The target is an addiction module antitoxin from the Terrabacteria group, or possibly one domain of it. Its site combines hydrophobic helical surfaces, edged with charged residues, and a loop rich in polar side chains.

Target sequence: MSKISIEVSPETAAAYQSASSEEKERVRILIDLLMRRPSEDDSDFLGKLMDEISDRAEARGLTPEILESLLNEP

Starting design, a 94-residue minibinder: SNLSVKELAKLIKIVDKMDLSIERKVEIVMYALRIVYYGPKGKGDLDLQLESIELVVSFHKKMIEQSNDEDQKAELAIRVMIMDLDYDKVKAQQ

In silico complex, binder last:
């Protein structure tokens, strides 16, 4: 395990210090995600996000035909 | 099914005005992005991919400004970061 130091606003520092373990873990995951090089193509985070959200939307009844209906209504 | 970038932009305007939660609005818009991205025109049209990401990022930022829920703001901000990373990846292919 390694440590890094970054300068943040006093408000950000206070929020992090008071955050739950789960919230701090989300911050660590985001830092790791952002520091990955674009040339490493073994992850498709946007594709996975779109698939997850689309599965949820379709389970709720959303279809491409409904989108077309929205676009065509006066 | 097929969806153009112009239709995506129009859909965003329609959804923005609907009486729906922020969560439902961003869900519909992300669903539409996927259709544009994986549609026949989206695969191999890098300009279309870049423009569609820009539209959806802009909408998410608007929803962040409207939200009164700090957990929701954080989740939407992570989505914006994911989309910005993909934007840079697509841009590098040009």
């Amino acid at each position: 395990m390694s440590k890094i130091s970054i300068e943040v606003s006093p408000e950000t520092a206070a929020a992090y210090q008071s955050a739950s373990s789960e919230e701090k873990e989300r911050v660590r995951i985001l830092i790791d995600l952002l520091m990955r090089r674009p040339s490493e193509d073994d992850s498709d985070f946007l594709g996975k996000l779109m698939d997850e959200i689309s599965d949820r939307a379709e389970a709720r009844g959303l279809t491409p035909e409904i989108l077309e209906s929205l676009l065509n209504e006066p | 099914s097929n969806l153009s970038v112009k239709e995506l932009a129009k859909l965003i305007k329609i959804v923005d005005k609907m009486d729906l939660s922020i969560e439902r609005k961003v869900e519909i818009v992300m669903y539409a992005l996927r259709i544009v991205y994986y549609g026949p025109k989206g695969k191999g049209d890098l300009d279309l991919q870049l423009e569609s990401i820009e539209l959806v990022v802009s909408f998410h930022k608007k929803m962040i400004e409207q939200s009164n829920d700090e957990d929701q703001k954080a989740e939407l901000a992570i989505r914006v970061m994911i989309m910005d990373l993909d934007y840079d990846k697509v841009k590098a292919q040009q």

All structures and binding outcomes here are computed, and none is measured. Each variant modifies the incumbent, the best design so far. Residues are the binder's unless marked as the target's.

## Variant 1

Q: What do Y38I and R79H do to the starting design?

A: They are expected to enhance affinity, and this variant becomes the incumbent. On helix 4, H79 still touches target L49 but removes a positive charge near target R56, plausibly easing repulsion. On helix 2, I38 gives up the tyrosine's contact with target M50. Neither change is tested alone.

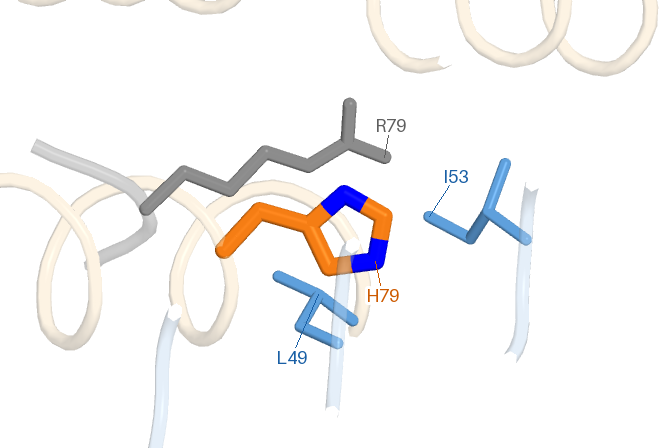
R79H near target L49 and I53, with the old side chain gray, the new one orange and target residues blue. In every panel, a dashed line is a polar contact in that particular model; a bond that most other predictions lack is treated as absent in the text.

## Variant 2

Q: How do I38R, E75D and L85Y fare?

A: Enhanced affinity is expected, and all are carried forward. Where their predecessors make no lasting contact, R38 forms salt bridges with target D44 and D51, and D75 with target R26. On helix 4, L85 only grazes target L30, whereas Y85 lies against target L33, R36, P38, D41 and F45 and hydrogen-bonds to that aspartate. Both charge pairing and the broad ring may contribute.

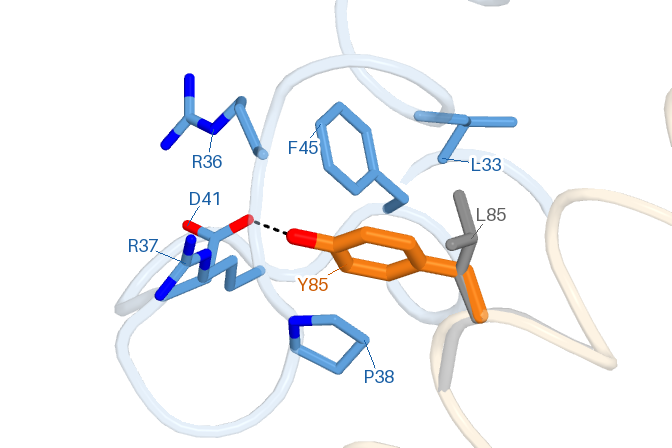
L85Y near target P38, D41 and F45, with the old binder laid onto the new pose.

## Variant 3

Q: What follows from E7D, L33K and I78R?

A: The set is expected to reduce affinity, so the incumbent stays. R78 trades the isoleucine's contacts with target R26 and L30 for target I29. D7 still meets target L71, and K33 target M50. Placing charges against hydrophobic surface at 33 and 78 is a likely cost.

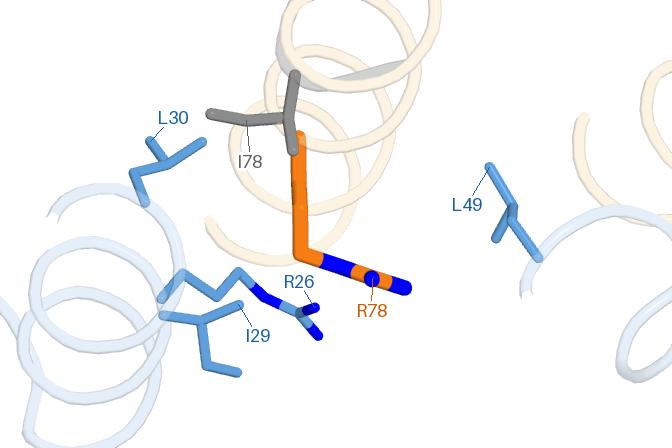
I78R beside target R26, I29 and L30.

## Variant 4

Q: How does Y31N with K89I compare?

A: Expected affinity is greatly reduced, and the pair is dropped. Y31, on helix 2, spans target S54, E58, L62, T63, P64 and L67. Asparagine makes hydrogen bonds but rests only against target S54 and L62. I89 loses the lysine's hydrogen bonds to the target backbone at D41 and S43. Either loss could matter.

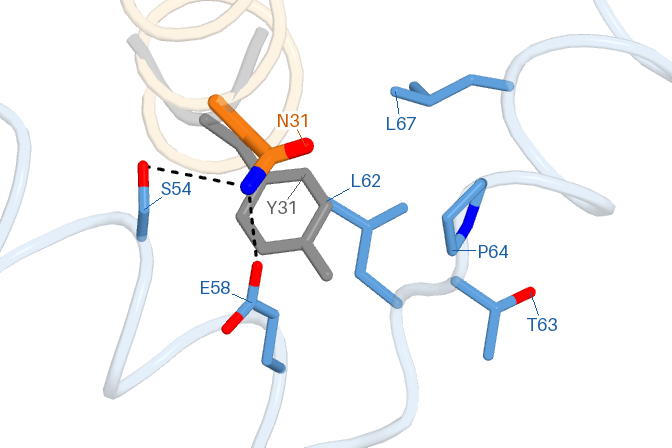
Y31N among target S54, E58, L62 and L67.

## Variant 5

Q: What is the effect of E7Q, Y85F and K89I?

A: These changes are expected to reduce affinity and are not kept. Q7 stays against target L71, but F85 retains only target P38 and F45. Neither F85 nor I89 has a side chain able to hydrogen-bond, so together they may loosen the hold on the target loop.

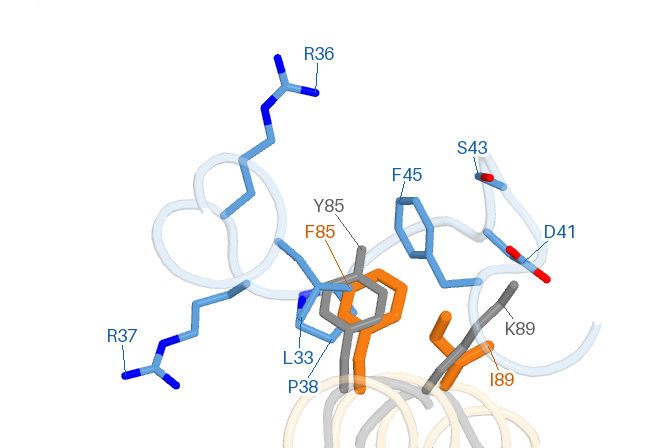
Y85F and K89I near target P38, D41, S43 and F45.

## Variant 6

Q: Where do E23Q, R38K and K89Y lead?

A: They lead to reduced predicted affinity, leaving the incumbent in place. Q23 loses the salt bridge to target R60, and K38 pairs with target D51 but no longer target D44. Y89 touches target P38 without the lysine's backbone hydrogen bonds, again suggesting that K89 is useful.

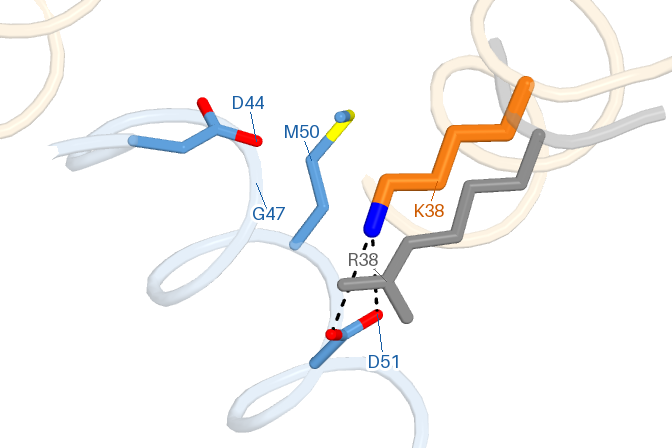
R38K beside target D44, M50 and D51.

## Variant 7

Q: What happens with R38A and D71K?

A: Affinity is expected to stay about level, and the incumbent remains. A38 forfeits the salt bridges to target D44 and D51, while K71 removes a negative charge near target E23. The effects may cancel, or those bridges may be worth little.

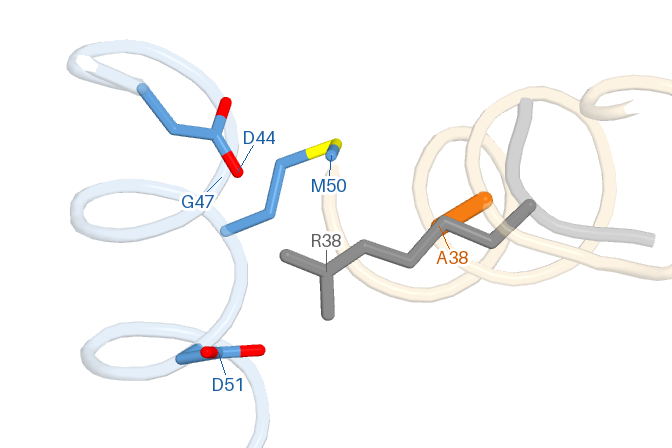
R38A beside target D44, M50 and D51.

## Variant 8

Q: How does the design respond to E27I, M30Y and L33I?

A: Reduced affinity is expected, so these helix 2 changes are set aside. I27 cannot keep the glutamate's salt bridge with target R60, and nearby Y31 loses its hydrogen bond to target E58. Y30 and I33 keep the same partners around target M50, so the polar losses may be responsible.

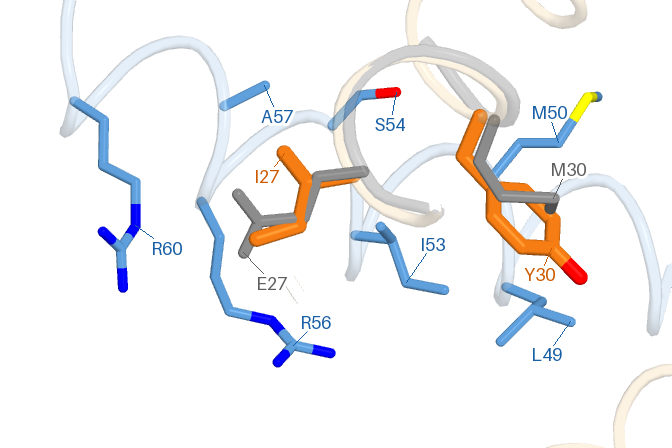
M30Y and E27I facing target M50, I53 and R60.

## Variant 9

Q: What comes of L33V and Y85W?

A: The pair is expected to reduce affinity sharply and is discarded. The shorter V33 scarcely reaches target M50. W85 meets target L34 instead of the loop residues that tyrosine covers, suggesting that the larger ring fits poorly there. D75 also loses its salt bridge with target R26.

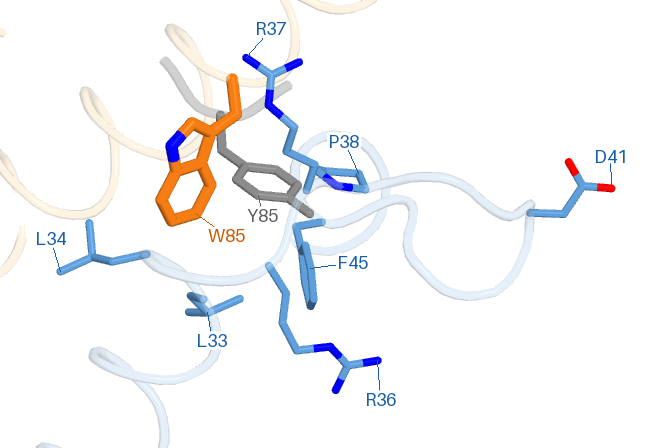
Y85W near target L34, P38 and F45.

## Variant 10

Q: How do Y31I, M81A and Y85K compare with the incumbent?

A: Predicted affinity is much reduced, and none is retained. I31 loses target E58, T63 and P64, and A81 only brushes target L30. K85 hydrogen-bonds to the target backbone at L33 and R36 but leaves target P38, D41 and F45. The new bonds apparently cannot replace the lost packing.

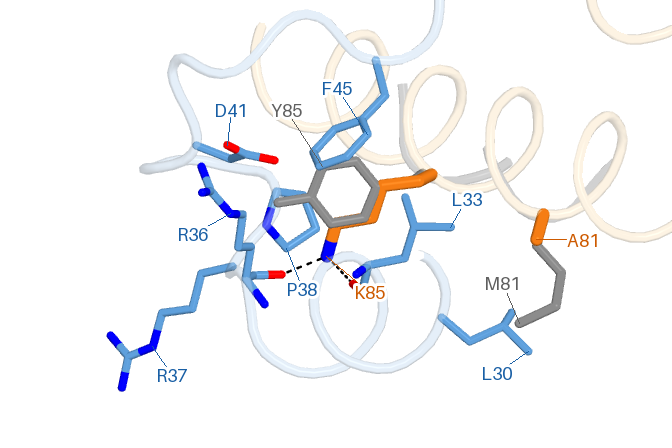
Y85K and M81A near target L30, L33 and R36.

## Variant 11

Q: What do K10W, I53Y and D86I bring?

A: A large reduction in affinity is expected, so the incumbent stands. In the incumbent, K10 on helix 1 hydrogen-bonds to the backbone of target L71, while I53 on helix 3 and D86 touch target L46. The variant cannot be placed reliably on the target, so no new contacts explain the result.

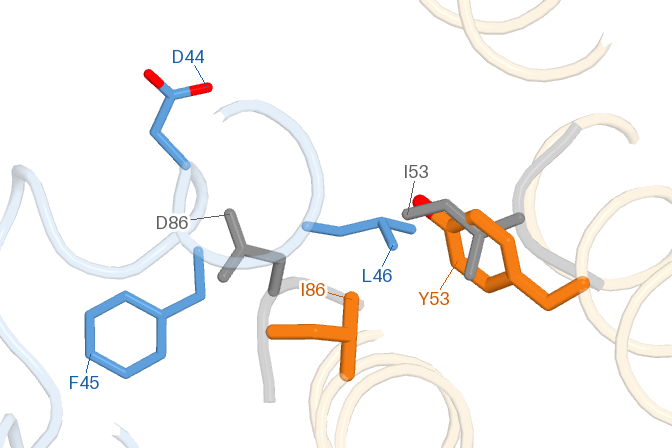
D86I and I53Y near target D44, F45 and L46.

## Variant 12

Q: What results from Y85L and D86E?

A: They are expected to reduce affinity and go no further. L85 only skims target L33 and P38, while E86, like the aspartate, remains near the negative charge of target D44. Losing the ring's coverage of the loop seems the likelier cause.

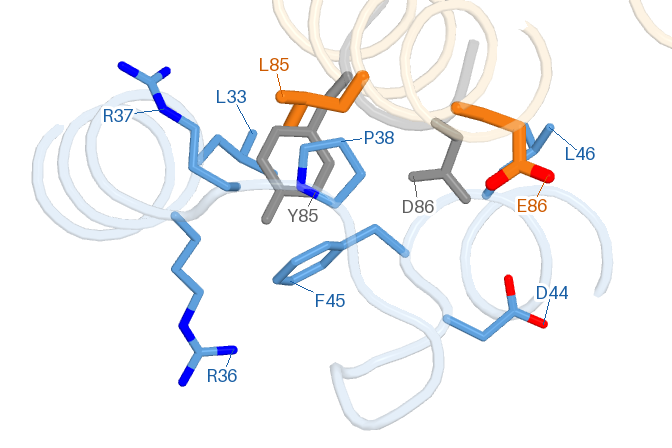
Y85L and D86E near target L33, P38 and D44.

## Variant 13

Q: How do R38K, M81Q and D88E fare?

A: This combination is expected to enhance affinity and becomes the incumbent. K38 keeps the salt bridge to target D51, loses that to target D44 and gains contact with target M50. Q81 and E88 preserve contacts with target L30 and P38, respectively. Elsewhere, L11 picks up target L67. These modest shifts do not clearly explain the gain.

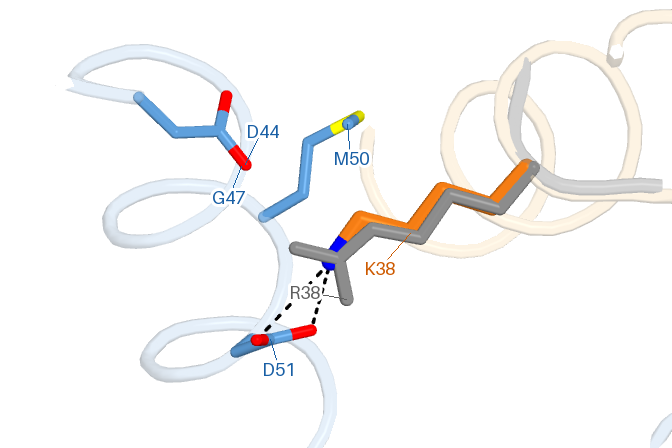
R38K beside target D44, G47, M50 and D51.

## Variant 14

Q: What is the outcome of I14V, I28W and Y85N?

A: Strongly reduced affinity is predicted, and the incumbent holds. V14 shifts from target L71 to target L70, and W28 builds on the isoleucine's faint contacts to cover target L62, I66, L67 and L70. The small N85 hardly reaches even target P38, a loss that may outweigh the added packing.

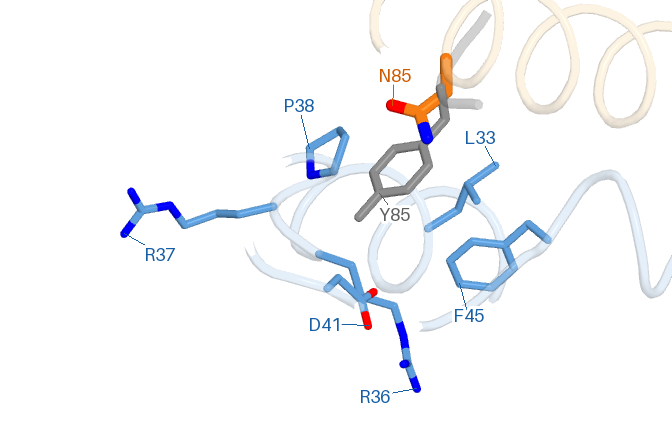
Y85N near target P38, D41 and F45.

## Variant 15

Q: What do Y37K and Y85E do?

A: They are expected to reduce affinity, so neither is adopted. K37, on helix 2, still lies against target L46 and M50. E85 makes only glancing contact with target L33, P38 and F45, and its charge may be unwelcome near target D41.

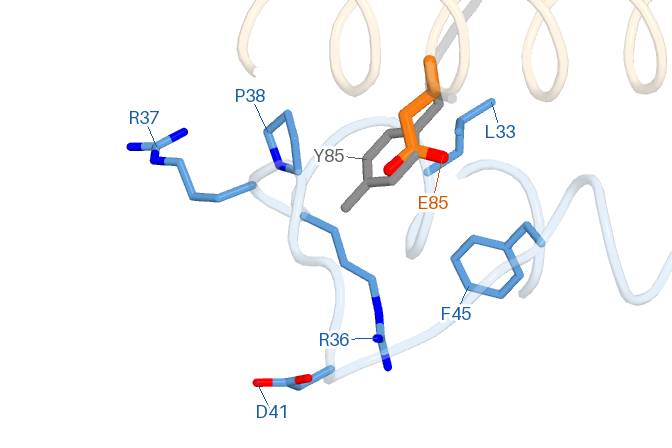
Y85E near target L33, P38, D41 and F45.

## Variant 16

Q: How does Y37F with Y85F compare?

A: Expected affinity is essentially unchanged, and the incumbent is kept. F37 maintains contact with target L46 and M50. F85 loses the hydrogen bond to target D41 but here, with K89 present, covers the same residues as tyrosine. The ring therefore seems to matter more than the hydroxyl.

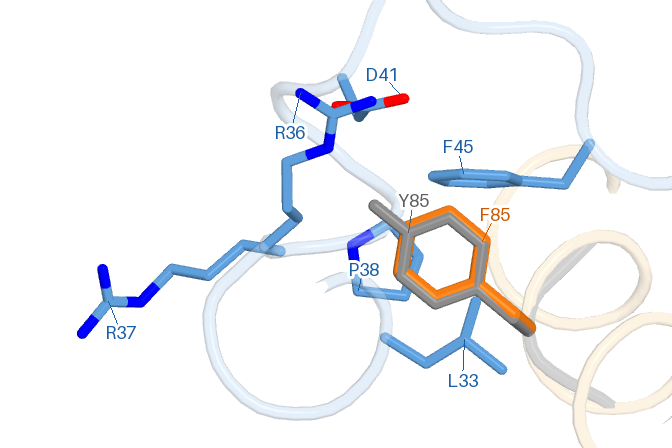
Y85F near target R36, P38, D41 and F45.

## Variant 17

Q: What follows from S1M, A74Q and Q81W?

A: The set is expected to reduce affinity greatly and is rejected. At the N-terminus M1 adds target E68, and W81 adds target L34. However, Q74 loses the alanine's contact with target R26, and D71 loses its salt bridge to that arginine. Extra bulk may disturb how helix 4 sits.

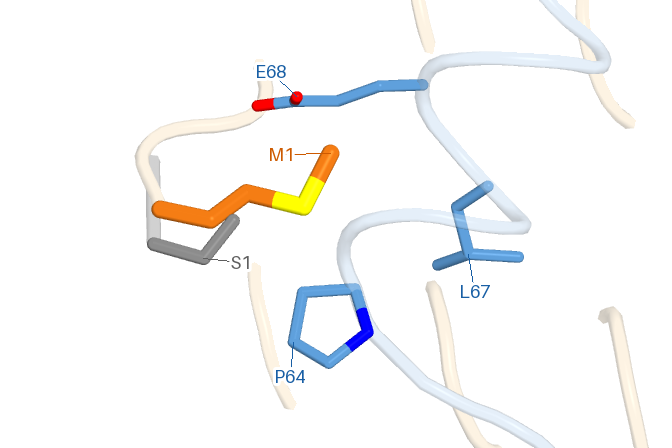
S1M near target P64, L67 and E68.

## The overall best

Variant 13 is the best design, with greatly enhanced predicted affinity over the start. Its net changes are Y38K, E75D, R79H, M81Q, L85Y and D88E.

Final sequence: SNLSVKELAKLIKIVDKMDLSIERKVEIVMYALRIVYKGPKGKGDLDLQLESIELVVSFHKKMIEQSNDEDQKADLAIHVQIMDYDYEKVKAQQ

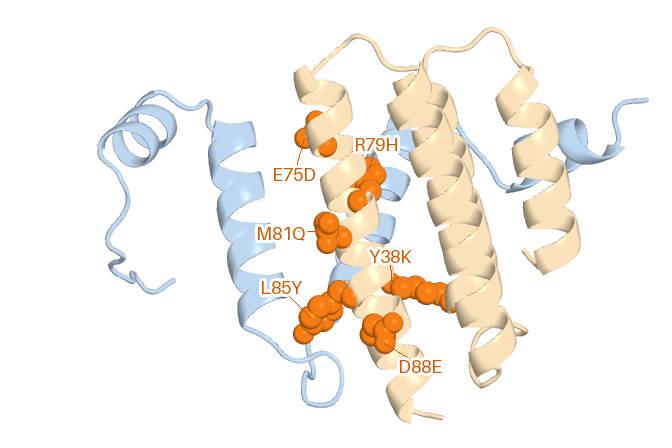
The final complex, with the target pale blue, the binder pale orange and side chains that differ from the start as orange spheres.

## What this target wants

Because changes come in groups, single-position preferences are inferences. The predictions favor tyrosine or phenylalanine at 85, against target P38 and F45, with K89 bonding to the loop backbone and Y31 spanning the region around target L62. They favor hydrophobic side chains along the target helices: L11 and I14 by target L71, M30 and L33 by target L49 and M50, and I78 and I82 by target I29.

At the edges, the favored design pairs E27 with target R60, D75 with target R26, and R34 and K38 with target D51, although position 38 appears tolerant. H79 avoids an arginine's charge near target R56.

The predictions argue against tryptophan or nonaromatic residues at 85, smaller side chains at 31, replacing K89, charges at 33 and 78, and added bulk at 74 and 81.